The surface that this binder covers on a bacterial CoA-binding protein is built from two helical stretches and their neighbouring loops. It is rich in aromatic and aliphatic side chains, with several charged residues alongside. The binder is a helical miniprotein of 92 residues that meets this surface mainly through its first and fourth helices.

Target sequence: MNRKEDVDAFLKQNTIALVGASRDKWAFSNVVLRELRERGYRVFPVNPNAEKIGEEKCYPNLDAIPEKVGGALFLTPPKATEGAVREAVGSGVGHFWIQRGAESKAALDFCRENSSKVVSGECIMMFAEPVKSFHAFHRWVWKILGKLPR

Starting binder sequence: DELEELLRHLQRLLKEYREAGDEESIKIVEDLIKVVKKFIRLQDNGELSEKNREEIKNEARKVFDKYEHVESAAMFFMLWLAVMAIIHLANQ

Modelled complex:
Amino acid sequence: MNRKEDVDAFLKQNTIALVGASRDKWAFSNVVLRELRERGYRVFPVNPNAEKIGEEKCYPNLDAIPEKVGGALFLTPPKATEGAVREAVGSGVGHFWIQRGAESKAALDFCRENSSKVVSGECIMMFAEPVKSFHAFHRWVWKILGKLPR
Amino acid sequence: DELEELLRHLQRLLKEYREAGDEESIKIVEDLIKVVKKFIRLQDNGELSEKNREEIKNEARKVFDKYEHVESAAMFFMLWLAVMAIIHLANQ
């Protein structure tokens, strides 16, 4: 179970690396990028296989980002998450969010062994809910879609 | 039934957006509800052929295309959730 203080600490970071960014317009990463930027976050898309997301630069890894990043958000397939998390710890990032559906036992075990501040199994878009019924709709849709993205 | 649940969620959202006077959100949700109501009618009538399932998915994609450039990231997310749900249910 995630601690509220870890959730709050992540959301207070001003600079976020979005690991697992995608050029696919249907990808959830586009939803996340738009929301975080609207809320004032500086978001750096990271994908070792893309030089650009739309018309903006995409970084091959966290070390390529030209400033210090406070939080890393992982939208990677579960089997890729462990390696990405290990790389982020090595780059000195102190706050992690492993998006619902991106978690793996290996990634979580690594975070525990390194005392990383990690949120896992939650959808970061929970704070993008302007009306009360949106929260229930959001959870319901993830419930029915959760059988597909994994 | 999941289609009826989807309709109920969209109807609750619509009510709240109307109370808030959020005209852009109202338009988006109304268009989504039209697609879901058509989907329910086809299901109730035993008419969910492959052709009609594909038509429902195409109608959902048209709503997405109509509104994909909305300035509000929250409305884009709501739109994305609804369209993904419709397409998922049409593929079952």

All the structures and changes in binding described here come from computation, not from experiment. Each candidate is made from the best design so far, called the template, and is compared with it.

The first candidate, Phe77Ser/Ala82Met, is expected to reduce affinity. In the template, Phe77 reaches from the fourth helix into a cluster of the target's Phe28, Val31, Met125, Phe134 and His138, while Ala82 lies against target Phe137. Serine is too small and polar to fill that cluster, and methionine may crowd a close fit. The candidate cannot be placed reliably on the target, however, so either replacement could be responsible.

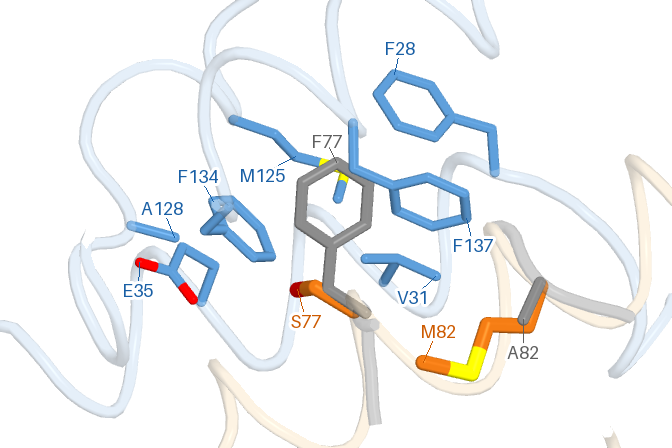
Phe77Ser/Ala82Met near target Phe28, Val31, Phe134 and Phe137, with old side chains in gray, new ones in orange and target residues in blue. Here and below, any dashes link polar atoms that lie close in one sampled model; the text follows the consensus of the predictions, so the two can differ.

Phe76Ile/Leu81Ile comes out behind in the prediction. At binder position 76, isoleucine keeps the contact with target Val31 but gives up Arg34, which also loses its hydrogen bond to the backbone of binder Val70. Ile81 retains leucine's target partners, Phe134, Phe137, His138 and Val141, and adds Trp142. Isoleucine branches close to the backbone, a shape that may suit the fourth helix less well.

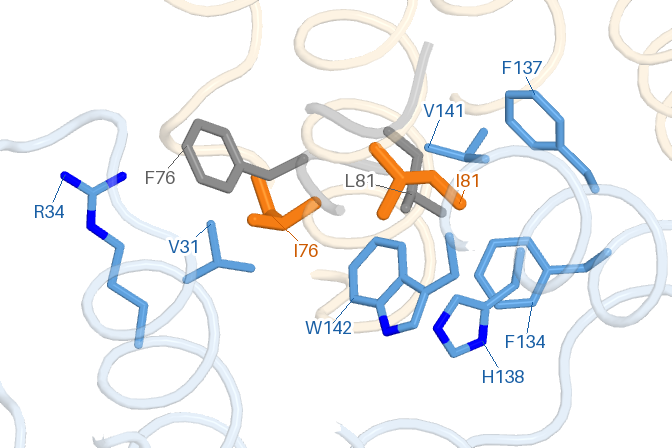
Phe76Ile/Leu81Ile beside target Val31, Arg34, Phe137 and Trp142.

Trp80Met/His88Trp is expected to hurt badly. The template's Trp80 rests on target Phe28, Val31 and Trp142 and hydrogen-bonds to the backbone of Trp26. Further along the helix, binder His88 bonds to the backbone of target Ile144 and touches Leu145 and Leu148. Methionine lacks tryptophan's flat ring and hydrogen-bond donor, and a larger ring at 88 may not fit, though no dependable complex emerges to confirm either idea.

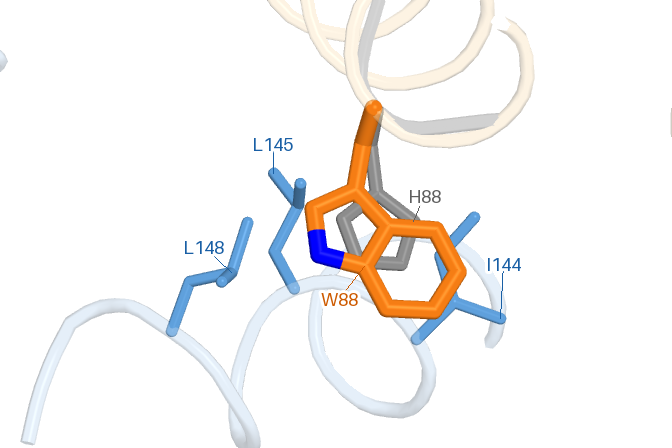
His88Trp, laid onto the template's pose, with target Ile144, Leu145 and Leu148.

With Glu5Asp/Leu89Phe, predicted affinity is essentially unchanged, and the template stays. On the first helix, the shorter Asp5 still touches target Trp140 but no longer hydrogen-bonds to it. Binder Phe89 keeps leucine's contact with target Ile144 and also reaches Trp140, while binder Ala85 parts from target Val141. These gains and losses may cancel, or may each matter little.

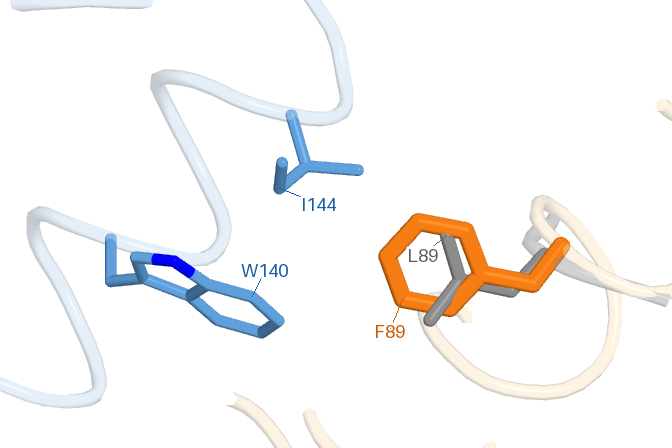
Leu89Phe next to target Trp140 and Ile144.

His9Lys/Ala74Thr/Trp80Tyr falls behind the template in the prediction. Binder His9 lies against target Ala136, Phe137 and Trp140, and binder Ala74 against target Pro130. Lysine brings a charge to a largely nonpolar patch, threonine adds a branch, and tyrosine may not reproduce Trp80's bond to the target backbone. The new contacts are too uncertain to separate these possibilities.

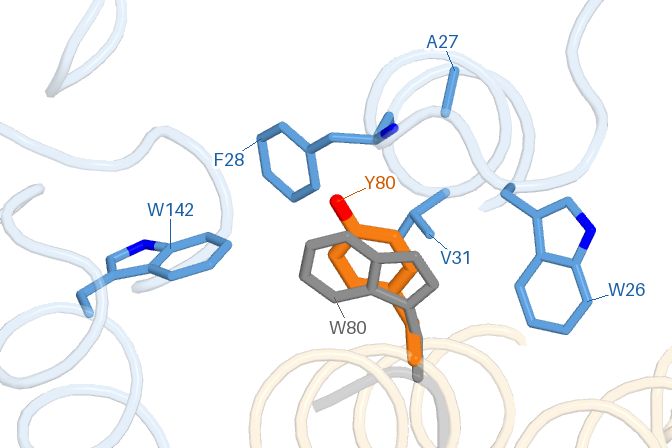
Trp80Tyr among target Trp26, Phe28, Val31 and Trp142.

Ser72Gly/Leu81Lys is expected to reduce affinity sharply. Ser72, in the loop before the fourth helix, only grazes target Arg34 and Glu38, whereas Leu81 nestles among the target's rings and Val141. Burying a charged lysine there is the likelier cost, although glycine could also loosen the loop. The candidate has no trustworthy bound arrangement to inspect.

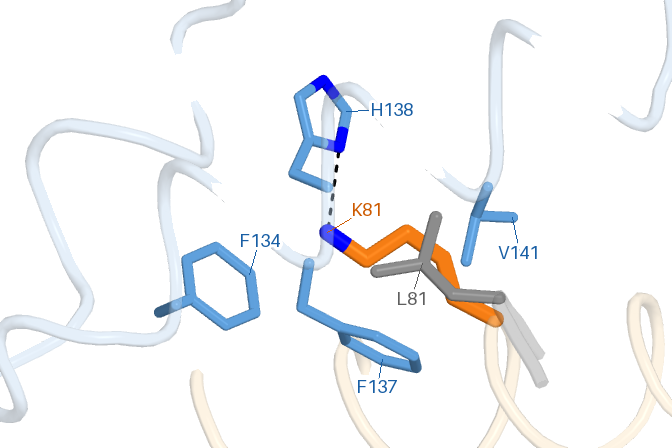
Leu81Lys facing target Phe134, Phe137, His138 and Val141.

The prediction puts Phe77His/Trp80Phe/Met84Phe far behind. Histidine places a smaller, more polar ring in the cluster around binder position 77. Phenylalanine at 80 cannot donate tryptophan's hydrogen bond, and at 84 it replaces a flexible chain that touches target Trp26. How this candidate would sit is unresolved, but aromatic character alone seems insufficient along this helix.

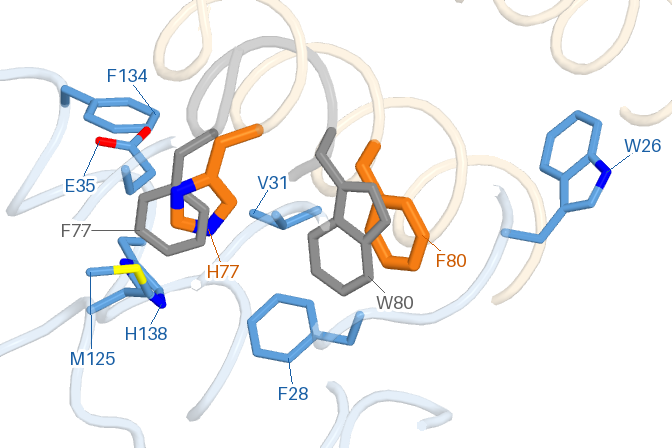
Phe77His/Trp80Phe with target Trp26, Phe28, Met125 and Phe134.

Glu16Asp/Met78Leu is expected to enhance affinity and becomes the template. On the first helix, Asp16 keeps glutamate's hydrogen bonds to the side chain and backbone of target Ser133, but now rests against Lys132 instead of bonding to its backbone. Binder Leu78 touches target Phe134, as methionine does. The less flexible leucine may be easier to fix in place, but the contacts offer no clear explanation.

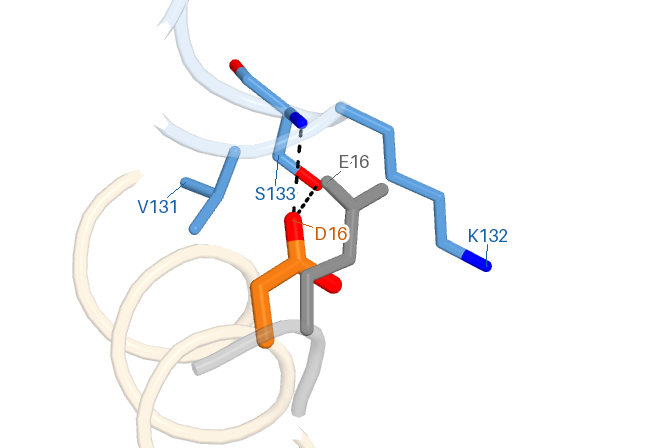
Glu16Asp beside target Val131, Lys132 and Ser133.

Ala73Gly/Ala74Ser is expected to hurt considerably. At the start of the fourth helix, the methyl group of Ala73 fits against target Arg34, Glu35 and Glu38, whereas glycine keeps only the backbone hydrogen bond to Glu38. Binder Ser74 exchanges contact with target Pro130 for a backbone bond to Glu35, and binder Asp16 loses part of its hold on the target loop. Glycine is a plausible cause, since it removes packing and tends to destabilize helices.

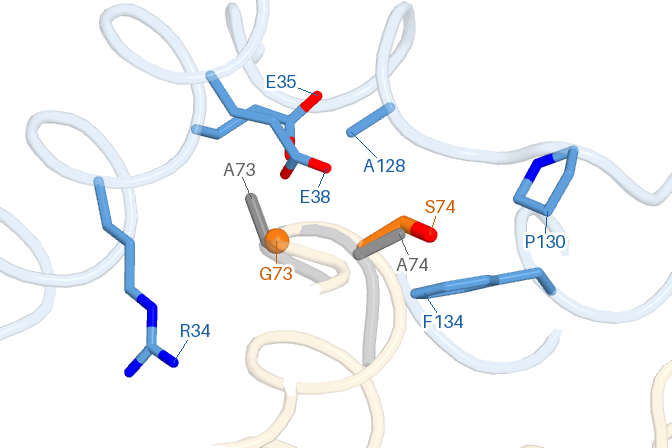
Ala73Gly/Ala74Ser near target Arg34, Glu35, Glu38 and Pro130.

Ala73Val/Phe76Glu/Leu78Ala comes out far behind in the prediction. Binder Glu76 forms a salt bridge with target Arg34 but leaves Val31, and that arginine loses its contacts with binder positions 70 and 73. Ala78 still touches target Phe134, with less side chain to offer. The new charge pair apparently cannot make up for the altered packing.

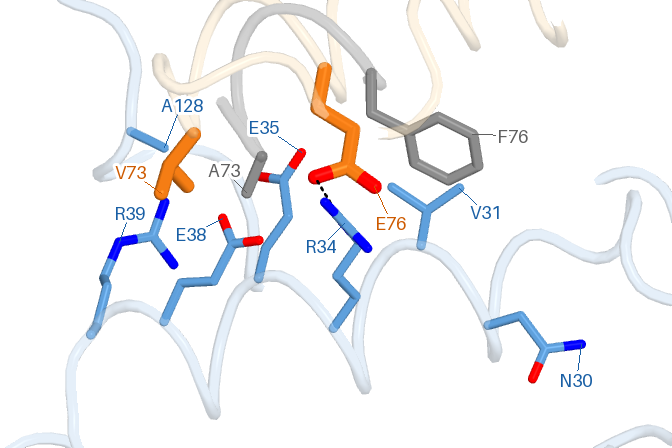
Ala73Val/Phe76Glu alongside target Val31, Arg34, Glu35 and Glu38.

Ala73Gly/Phe76Ile is expected to reduce affinity. Binder Ile76 touches both target Val31 and Arg34, as phenylalanine does, while Gly73 again keeps its backbone bond and loses all of alanine's packing. Each replacement has now appeared in two unfavorable candidates, which casts suspicion on both without isolating either.

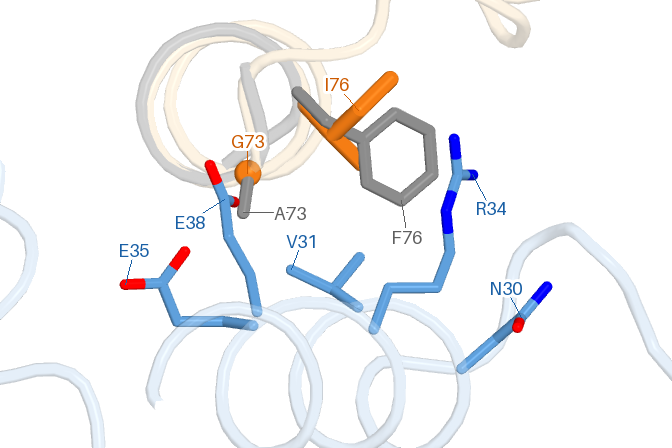
Ala73Gly/Phe76Ile with target Val31, Arg34, Glu35 and Glu38.

Leu13Phe/Asp16Glu comes out ahead in the prediction and is carried forward. On the first helix, Phe13 keeps leucine's contacts with target Ser133, Phe134 and Phe137 and extends to Val131. The restored Glu16 regains its bond to the backbone of target Lys132, and binder Leu78 now also meets target Pro130. The broader ring plausibly covers more nonpolar surface. Since position 16 has changed in both directions in favorable candidates, either acid seems acceptable there.

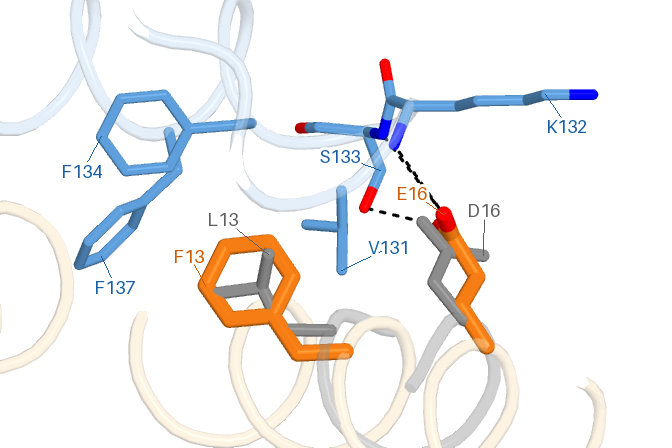
Leu13Phe/Asp16Glu against target Val131, Lys132, Ser133, Phe134 and Phe137.

His9Phe/Phe64Leu/Met84Lys is expected to help, and all three replacements enter the template. Phe9 touches the same target residues as histidine, Ala136, Phe137 and Trp140, and its nonpolar ring may match them better. Around target Trp26, the third helix's Leu64 stays in contact, Lys84 only brushes it, and binder Glu68 and Phe76 gain contact as Arg61 loses it. A salt bridge between binder Asp65 and target Lys25 also disappears. With so much shifting together, no single replacement can take the credit.

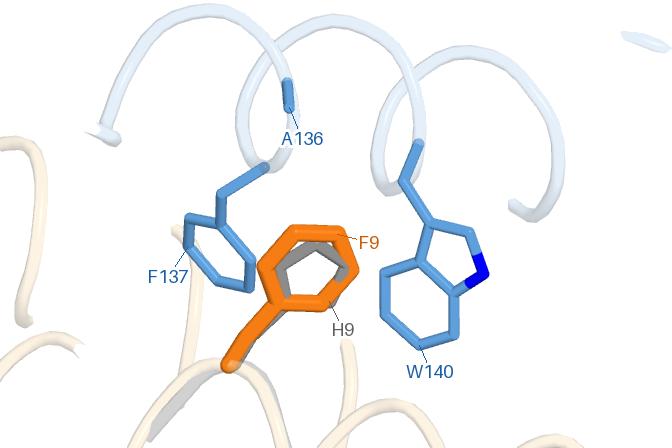
His9Phe beside target Ala136, Phe137 and Trp140.

Val70Asp/Phe77Met is expected to reduce affinity greatly. The binder's loop residue Val70 bonds to target Arg34 through its backbone, which aspartate could in principle also do. Methionine, though hydrophobic, lacks the broad ring that Phe77 sets into its cluster, which now includes target Ala128. That seems the likelier loss, but the candidate's placement is too doubtful to tell.

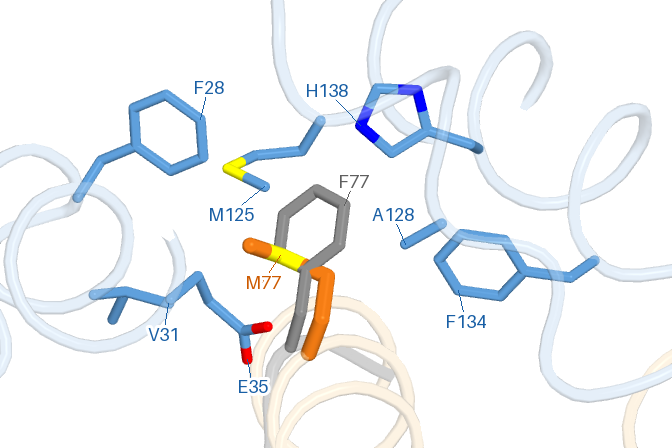
Phe77Met among target Phe28, Val31, Met125, Ala128, Phe134 and His138.

Ser72His/Phe77Met lands far behind in the prediction. Binder His72 remains at the fringe, scarcely meeting target Glu38. Met77 keeps target Val31, Met125 and Phe134 but loses Phe28, Ala128 and His138, while binder Tyr17 loses a hydrogen bond, and Leu78 a contact, with target Pro130. Two large setbacks sharing Phe77Met strengthen the inference that this site needs phenylalanine's shape as well as its hydrophobicity.

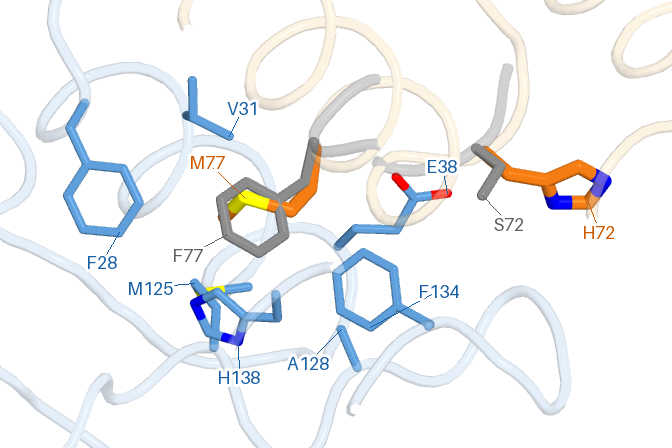
Ser72His/Phe77Met with target Phe28, Glu38, Met125, Phe134 and His138.

Ala74Ser/Phe76Leu is expected to enhance affinity and takes over as the template. Ser74 preserves alanine's backbone bond to target Glu35 and its contact with Pro130, and adds Ala128. Leu76 lets go of target Val31 but stays against Trp26 and Arg34, and binder Asp65 gains a hydrogen bond to that tryptophan. Serine's acceptance here points to glycine as the trouble in Ala73Gly/Ala74Ser, although the templates differ.

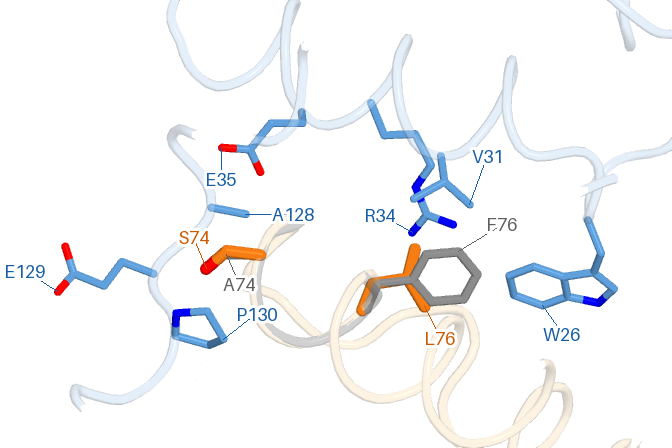
Ala74Ser/Phe76Leu near target Trp26, Arg34, Glu35, Ala128 and Pro130.

Asp65Asn/Ser74Val is expected to hurt severely. On the third helix, Asn65 loses the bond to target Trp26 and finds no lasting partner. Val74 touches target Phe134 in place of Glu35, Ala128 and Pro130, and binder Glu16 and Tyr17 lose bonds to the backbone of the target loop. Contacts appear elsewhere, including with target Ile144, suggesting that the branched valine may nudge the binder out of position. The lost aspartate could contribute too.

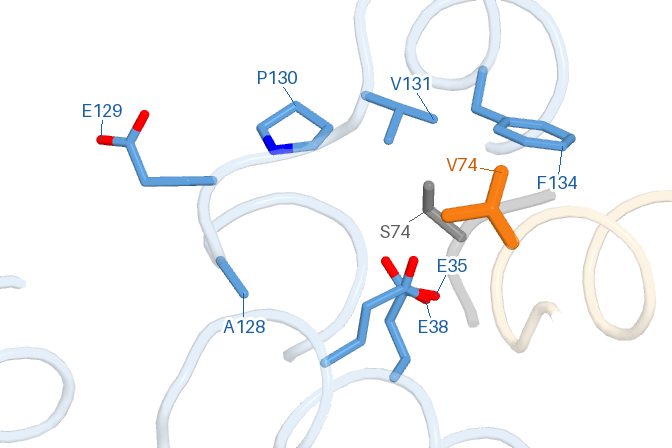
Ser74Val beside target Glu35, Ala128, Pro130 and Phe134.

Leu6Phe/Leu81Phe/Ala82Lys comes out far behind in the prediction. In the template, Leu6 on the first helix meets target Phe137 and Trp140, Leu81 fits among the target's rings, and Ala82 only skims Phe137. Larger rings may overfill these spaces, and lysine sets a charge beside nonpolar surface. Without a reliable model of the complex, these remain inferences.

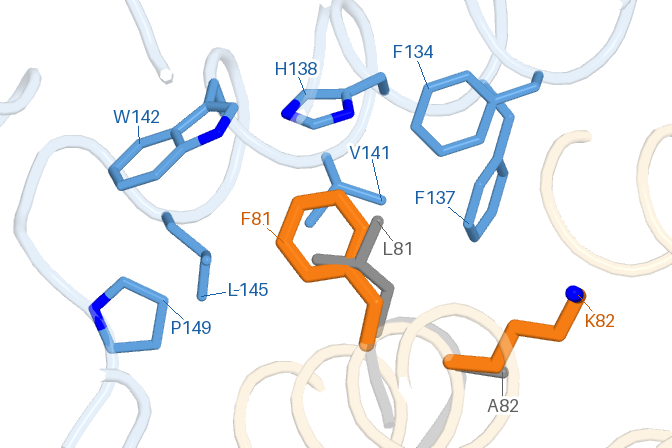
Leu81Phe/Ala82Lys facing target Phe134, Phe137, His138 and Val141.

The best design overall is the template produced by Ala74Ser/Phe76Leu. It carries His9Phe/Leu13Phe/Phe64Leu/Ala74Ser/Phe76Leu/Met78Leu/Met84Lys, has a confidently modelled interface, and comes out far ahead of the starting binder in the prediction.

Final binder sequence: DELEELLRFLQRFLKEYREAGDEESIKIVEDLIKVVKKFIRLQDNGELSEKNREEIKNEARKVLDKYEHVESASMLFLLWLAVKAIIHLANQ

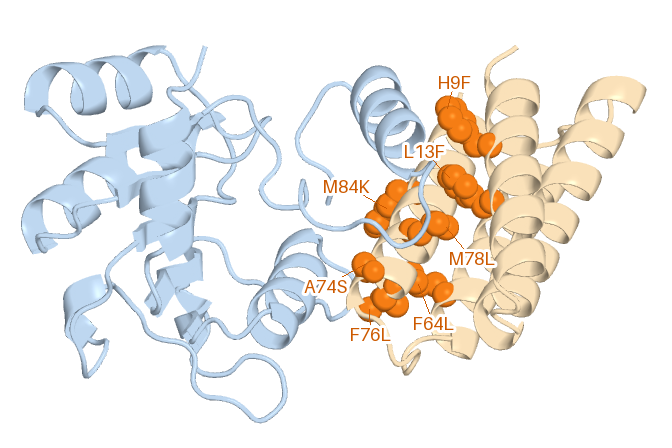
The final complex, with the target in pale blue, the binder in pale orange and side chains that differ from the start as orange spheres.

Against this target, the predictions favor a fourth helix that presents Phe77 to the cluster around target Phe28 and Phe134, Trp80 to the backbone of target Trp26, and Leu81 to target Phe137 and Val141. Binder His88 holds the far end through the backbone of target Ile144. Near the start of that helix, they favor alanine at 73, alanine or serine at 74, and leucine at 76 and 78.

On the first helix, they favor phenylalanines at 9 and 13 over the target's nonpolar patch, with an acid at 16 to hydrogen-bond to target Ser133. On the third, Leu64 and Asp65 accompany the best predicted binding, both meeting target Trp26.

The changes to avoid appear to be glycine at 73, side chains branched near the backbone at 73, 74 or 76, replacement of the rings at 77 and 80, and added charge or bulk at 81 and 82. Because every candidate combines replacements, these preferences are inferred, with the most repeated support for keeping Phe77.